A nanobody against an ANTAR domain-containing protein

The starting design is a nanobody (VHH) that sits across helices and loops of its target, an ANTAR domain-containing protein from Pseudonocardiaceae.

Target: MPNESSVNGYLDEVNAALAALTETLETESGDEELLDAVCAQAVRAIPDADLASVTAIHTGRPRTAASTDDRTEEIDRAQYALGDGPCLEAARSGEIVRLSMPAADQAWPDFAATARKLGVGSYLAAPLHIDETLSGALNLFGFGDHGFRDSDSELLKLYTTVVSSSLRAARRYRDTRRLVVQLEEAMRTRGVIEQAKGILMAVHKVSADDAFRLLVTESQHSNTKLHEVASHFVHSVVSGHENRLGAVESG

Starting design: QVQLVESGGGLVQAGGSLRLSCAASRRISDDYAMAWFRQAPGKEREFVAKIRLNSGSITYGDSVKGRFTISRDNAEYLVYLQMDSLKPEDTAVYYCAAPRLGVVVRLGRPSNYWGQGTQVTVSS

Predicted starting complex, target first:
Amino acid sequence: MPNESSVNGYLDEVNAALAALTETLETESGDEELLDAVCAQAVRAIPDADLASVTAIHTGRPRTAASTDDRTEEIDRAQYALGDGPCLEAARSGEIVRLSMPAADQAWPDFAATARKLGVGSYLAAPLHIDETLSGALNLFGFGDHGFRDSDSELLKLYTTVVSSSLRAARRYRDTRRLVVQLEEAMRTRGVIEQAKGILMAVHKVSADDAFRLLVTESQHSNTKLHEVASHFVHSVVSGHENRLGAVESG
Amino acid sequence: QVQLVESGGGLVQAGGSLRLSCAASRRISDDYAMAWFRQAPGKEREFVAKIRLNSGSITYGDSVKGRFTISRDNAEYLVYLQMDSLKPEDTAVYYCAAPRLGVVVRLGRPSNYWGQGTQVTVSS
């Protein structure tokens, strides 16, 4: 009978892998560090896996975005060079591809030859879908000619579901932060424009709309961004220097 | 930094049995597997068996499945390969190895440990 500590060991490793992935998301990590963690944790979590890599496909161009061993990069490049292979099929079809190397000889003989030369006897790939422009596959490589178990495939499906969700969340978070930074900058520049309008209203005794038009006219004539015109004007008024916008005609 | 030393190789008649041992100079962490590979003259190195230290999961190569058994002691300093029903085709230098799990190429090349090997010869 299988011993209970072996079963608990698998569950502990899966939980540890998911926890490590979550922790990586909580740090300010780039996509490369996250995909590195995906590879490393996949090997730890999937019992028959010995090596791993991630294929990223951006606008139809595949590359290895993360790997645990140079051998996986060589095997991956052989697929990319031909435009065909099990990782590309997994990404294209959205289905897991599971192979021993004898089975791969029939479907992808060049891939199988390269893998065998490098000591790889089994292959398992699952699709990763992140968004409309970024997709790929998580690739697992086994030394033995076991072809991976059904349980490896099921566990990989669960793992890649979490990974895909995590990658989408990470990208959405970074995009949101970028928008917040842009909004903060826009609010700062709007503030200085409102300050300039207020001063012009007081100096020239004009409406807010008329003050705004004075700033726009100067921006157009000097080919200078509106907020820069406003900023320069406010700064010159604060320092006591006269400029064209602040000049008042007697009369 | 970890040294692996194989022992137990030798000459045996076909159909016989032999037990190989691999001793590690230090405790090997759960970040590693323990594995056996073999290489016959003129052939490429062949995977024989592995046991993961983190989970206890065992994998065998097809050519030895059902005849060989990998195991470890409770201290995890020793790994054994019990070889039964030996054939002349099993003649090879057998290597103990400790491949590291989950290494990432960007941060450095994988660090694996290898023994020097022990000869097993199976006579007809």

Numbering runs sequentially along each chain, not by an antibody scheme. The binder's CDR2 lies against target Y10, E13 and the stretch from V43 to D50, while CDR3 meets an acidic patch including E32, D36, D69 and D70. Binder D31 in CDR1 pairs with target R44, and framework F37 and F47 cover target F143. All structures and binding effects here come from evaluating modelled interfaces, not from experiment.

Problem: Binder V105 in CDR3 shares a backbone hydrogen bond with target S67 and rests against S67, T68 and D69. What does V105I do?

Solution: It is predicted to impair binding greatly, and the model finds no reliable pose. The old contacts do not explain why one extra carbon costs so much.

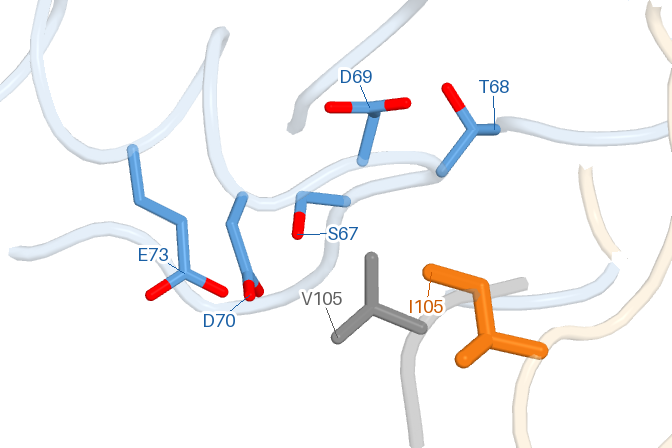
V105I near target S67, T68 and D69, with the old side chain gray, the new one orange and target residues blue. Throughout, dashed lines are the polar contacts of just the one model drawn; the discussion ignores those that don't recur across predictions.

Problem: Binder R106 in CDR3 forms salt bridges with target E32 and D36 and hydrogen bonds to the E32 and A65 backbone. How does R106N fare?

Solution: Predicted affinity decreases sharply, and placement becomes uncertain. Short, neutral asparagine probably cannot replace arginine's reach and charge.

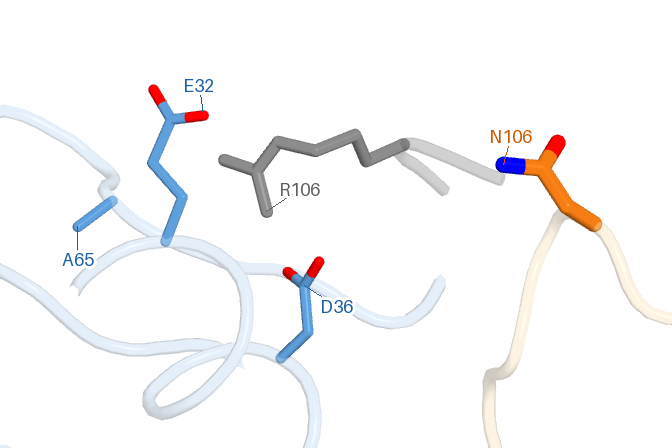
R106N overlaid on the earlier pose, with target E32, D36 and A65.

Problem: Binder G102 in CDR3 just grazes target A40 and V43. What follows from G102D?

Solution: The design is far less likely to bind, by the model, and has no dependable pose. A carboxylate may be poorly tolerated beside these nonpolar residues.

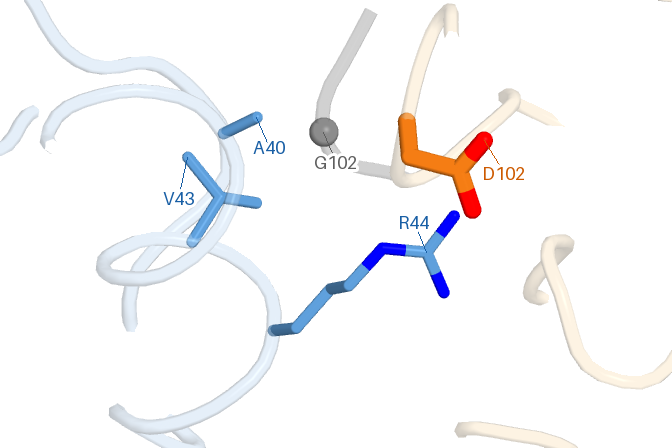
G102D overlaid on the earlier pose, with target A40, V43 and R44.

Problem: Binder V105 lies along target S67 to D69, while P110, also in CDR3, makes no lasting contact. What about V105L+P110Y?

Solution: The pair scores far below the starting design, without a convincing pose. Removing proline could alter the loop's shape, but the two effects cannot be separated.

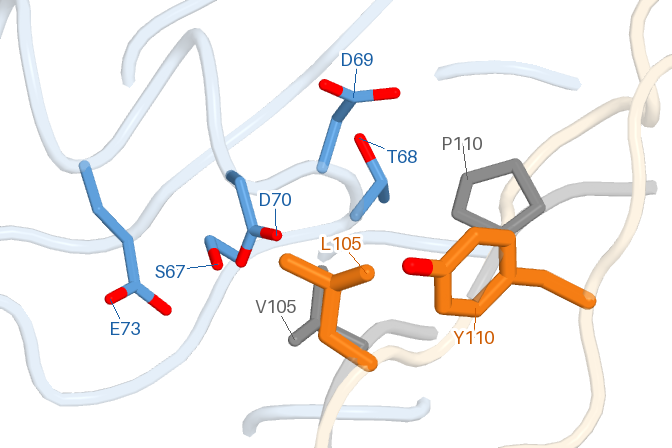
V105L+P110Y beside target S67, T68, D69, D70 and E73.

Problem: Binder S55 in CDR2 leans on target Y10. What does S55Q change?

Solution: Predicted affinity increases, and this becomes the working design. Q55 rests against target E13 instead, suggesting that a longer, neutral polar side chain suits this helix.

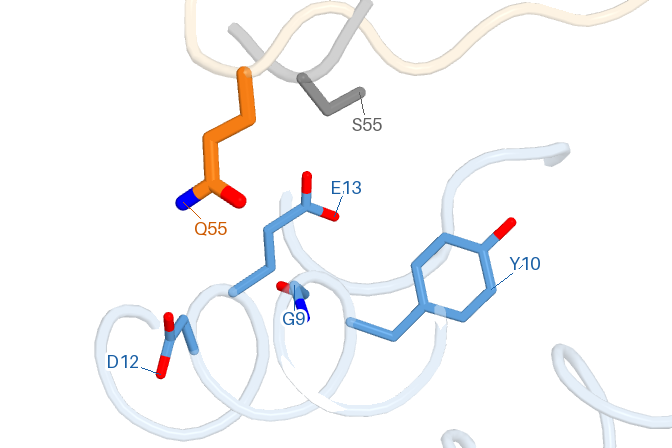
S55Q with target G9, Y10, D12 and E13.

Problem: Binder R52 in CDR2 touches target P47 and hydrogen bonds to the backbone of V43, R44, I46, P47 and A49. How does R52W compare?

Solution: It scores far below the working design and cannot be placed reliably. A rigid indole probably cannot serve a cluster of backbone carbonyls as a flexible cation does.

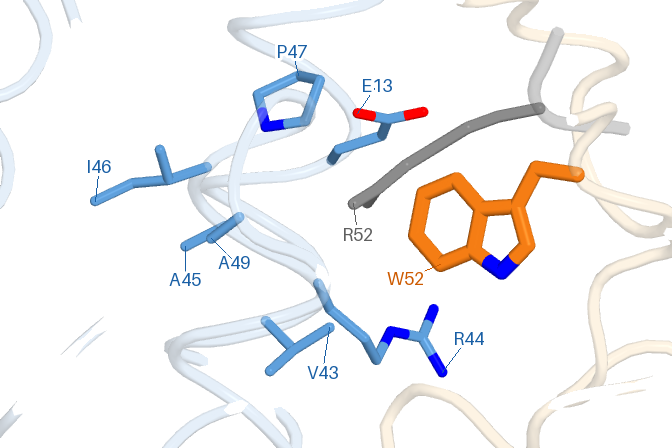
R52W with target E13 and residues from V43 to A49.

Problem: Binder R52 holds that same stretch of backbone, and S57 in CDR2 brushes target Y10 and P47. What happens with R52N+S57T?

Solution: Predicted binding is much weaker, with no settled pose. Asparagine may be too short to reach the carbonyls, though S57T could contribute.

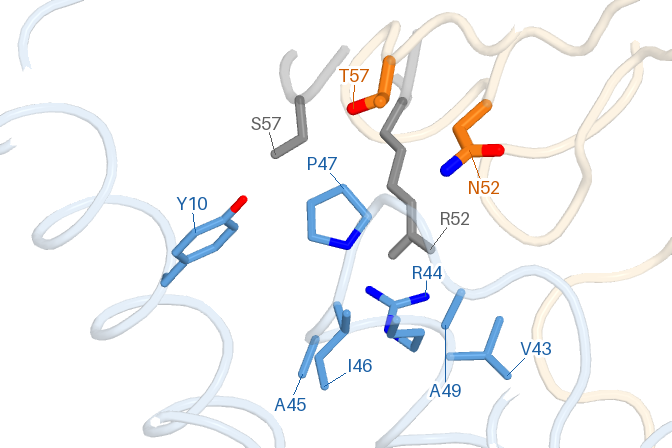
R52N+S57T with target Y10 and residues from V43 to A49.

Problem: Binder V105 bonds to the target S67 backbone and touches T68 and D69, while R106 pairs with E32 and D36. What does V105T+R106F do?

Solution: By the model, binding is far less likely and the pose is unresolved. Losing the charge at 106 is a plausible cause, as with R106N, but neither mutation is tested alone.

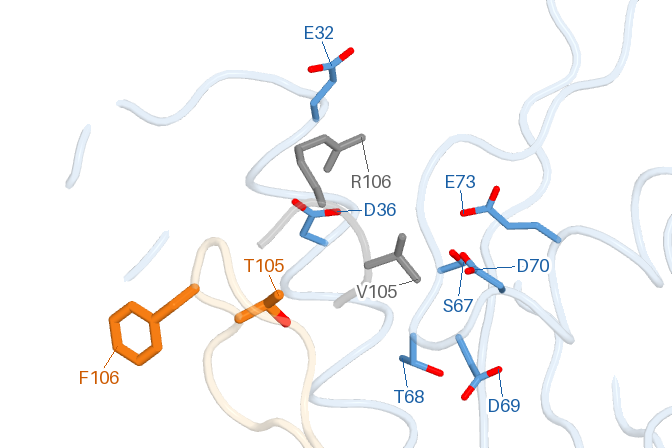
V105T+R106F overlaid on the earlier pose, with target E32, D36 and S67 to D70.

Problem: Binder Q55 lies against target E13. What is the effect of Q55A?

Solution: Predicted affinity falls steeply. A55 still touches E13 and also meets target G9, so contact alone does not explain the loss. Glutamine's polar tip may matter.

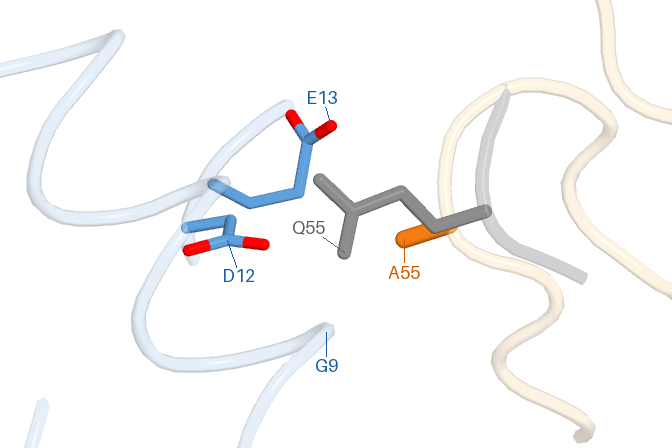
Q55A with target G9, D12 and E13.

Problem: With binder Q55 still beside target E13, how does Q55R fare?

Solution: It is predicted to impair binding severely, leaving no trustworthy pose. A nearby acid evidently does not guarantee a useful salt bridge, and arginine may fit this spot less well than glutamine.

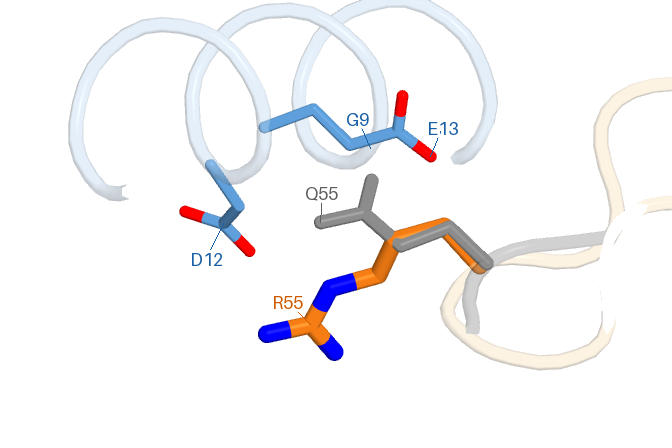
Q55R with target G9, D12 and E13.

Problem: Binder V105 has its backbone bond to target S67 and its contacts with T68 and D69. What follows from V105R?

Solution: This design scores above the working design and replaces it. R105 keeps those contacts and adds salt bridges to target D70 and E73, although binder R106 loses its bond to the A65 backbone. Reaching these acids plausibly supplies the gain.

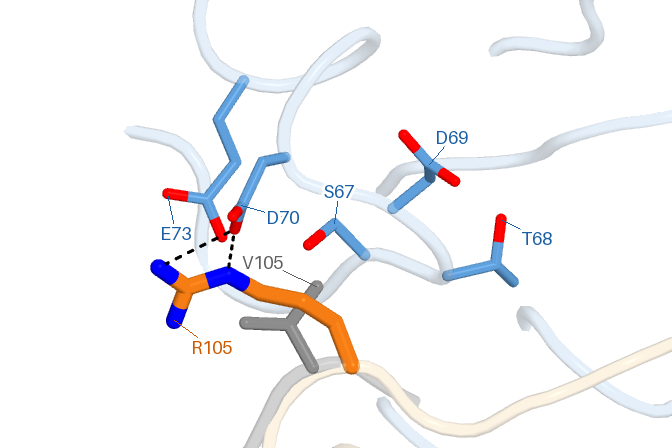
V105R with target S67, T68, D69, D70 and E73.

Problem: Binder G102 makes only glancing contact with target A40 and V43. What does G102S do?

Solution: Predicted affinity decreases. S102 presses against A40, binder D30 and L101 engage target R44, and R106 regains A65. However, binder K50 and I58 lose hydrogen bonds to target P47 and R149. The added side chain may shift the binder at CDR2's expense.

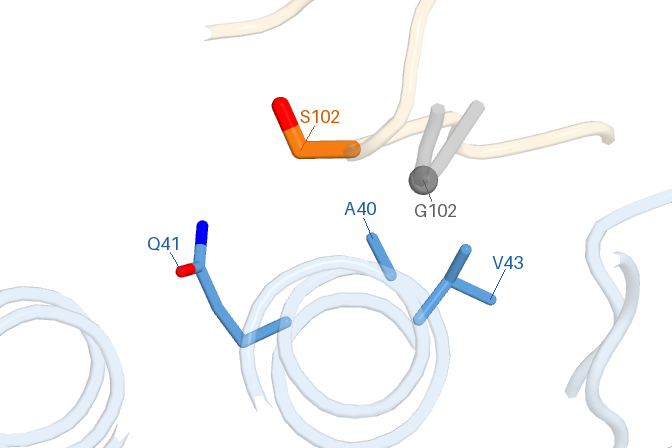
G102S with target A40, Q41 and V43.

Problem: Binder R52 bonds to the target backbone between V43 and A49, while P99 in CDR3 has no consistent contact. How does R52K+P99L compare?

Solution: The pair is predicted to improve binding and is carried forward. K52 keeps the backbone bonds except that to R44, and L99 skims target F143. Binder N54 and Q55 gain bonds to the R44 and A45 backbone, respectively, while K50 settles against target D50 and loses its P47 bond. Lysine seems to preserve arginine's role, but neither mutation can be credited alone.

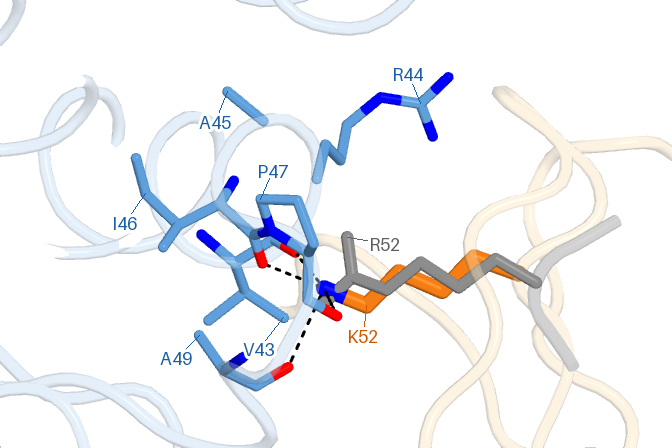
R52K with target V43, R44, A45, I46, P47 and A49.

Problem: Binder I58 in CDR2 hydrogen bonds through its backbone to target R149. R109 in CDR3, initially paired with target D70, now has no stable partner. What about I58L+R109M?

Solution: Predicted affinity is essentially unchanged, so the working design stays. L58 keeps the bond, which needs no particular side chain, and M109 only brushes target D69.

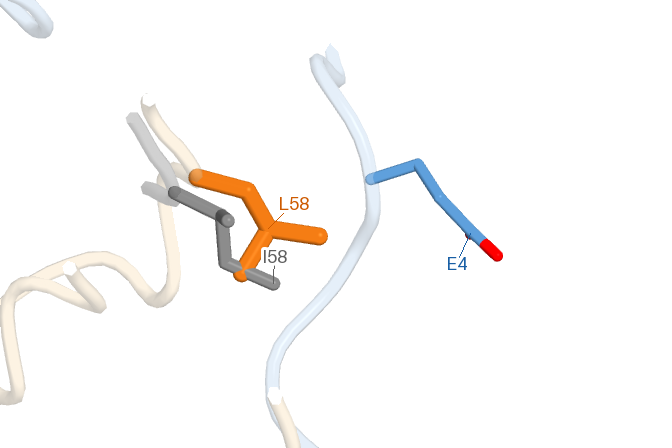
I58L with target E4.

Problem: Binder R105 now bonds to the target S67 backbone, touches T68 and D69, and pairs with D70. What does R105L do?

Solution: It scores level with the working design, and arginine is retained. L105 keeps the backbone bond and lies along S67 to D70 and E73, while binder Q55 loses its bonds to the R44 and A45 backbone. Broader contact may offset the lost charge. Leucine's earlier poor showing may therefore reflect P110Y or the different background.

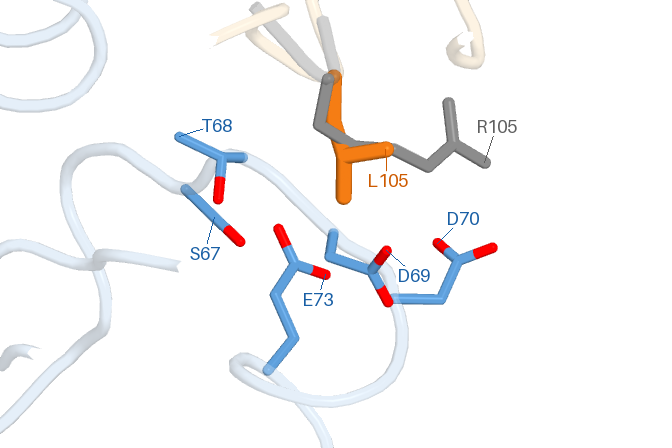
R105L with target S67, T68, D69, D70 and E73.

Problem: Binder G102 sits at the fringe of target A40, V43 and R44. What happens with G102N?

Solution: Binding is about as likely, by the model, and glycine stays. N102 grazes target A40 and Q41, while binder D30 and N54 gain contacts with R44. Size alone thus cannot explain the losses with aspartate and serine, which were tried in earlier backgrounds.

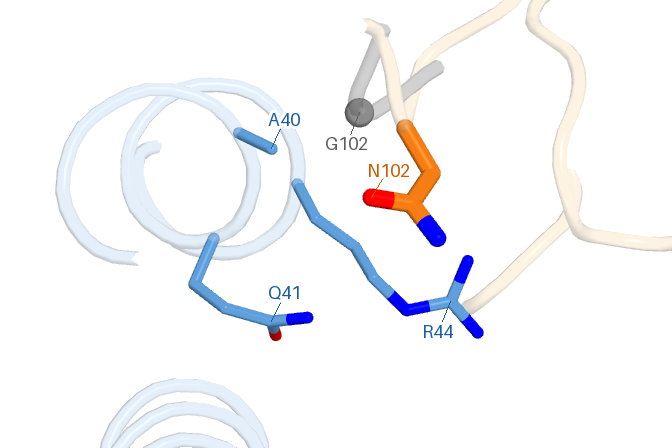
G102N with target A40, Q41 and R44.

Problem: Binder D30 in CDR1 lightly touches target R44. How does D30M fare?

Solution: Predicted binding hardly changes, and the mutation is not kept. M30 makes no persistent contact, suggesting that this position contributes little.

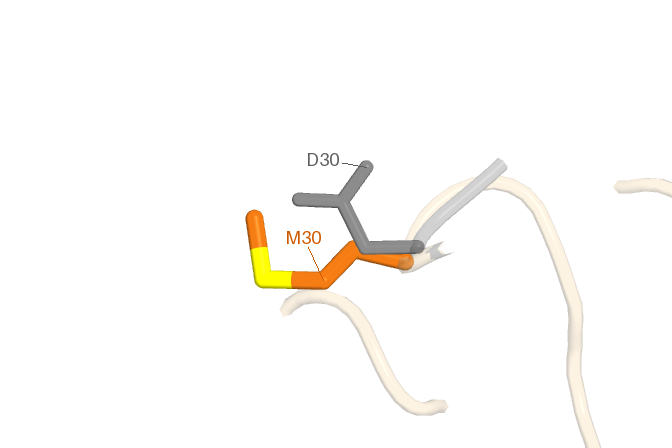
D30M, with no target residue close enough to be drawn.

The best design overall carries R52K+S55Q+P99L+V105R. It scores far above the start, and its modelled interface is confident.

Final design: QVQLVESGGGLVQAGGSLRLSCAASRRISDDYAMAWFRQAPGKEREFVAKIKLNQGSITYGDSVKGRFTISRDNAEYLVYLQMDSLKPEDTAVYYCAALRLGVVRRLGRPSNYWGQGTQVTVSS

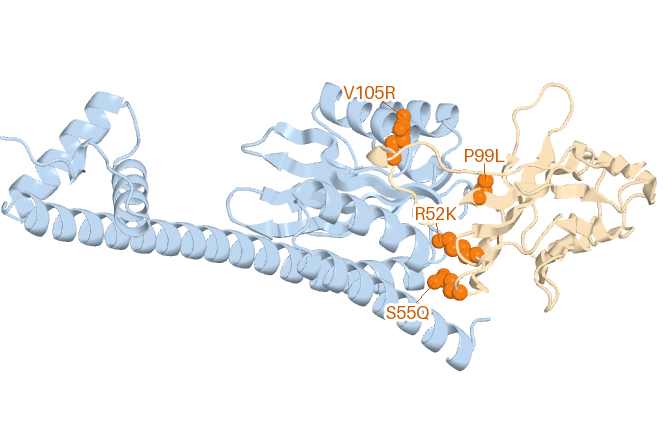
The final complex, with the target pale blue, the binder pale orange and side chains that differ from the start as orange spheres.

For this target, the predictions favor a long, flexible cation at binder 52, facing the target backbone from V43 to A49, and arginine at 106, paired with target D36. They favor glutamine at 55, beside target E13. Position 105 bonds to the target S67 backbone and does best with arginine reaching D70, although leucine matches it in the final background.

The modelled interface also retains binder D31 with target R44, K50 with D50, N54 with E13, T59 with D48, and F37 and F47 against F143, none of them tested by mutation. Binder positions 30, 58 and 109 appear tolerant of the changes tried, and glycine at 102 is matched only by asparagine.

The predictions argue against tryptophan at 52, alanine or arginine at 55, aspartate or serine at 102, isoleucine at 105 and asparagine at 106. Asparagine at 52 and phenylalanine at 106 are also suspect, though each was tried only alongside another mutation.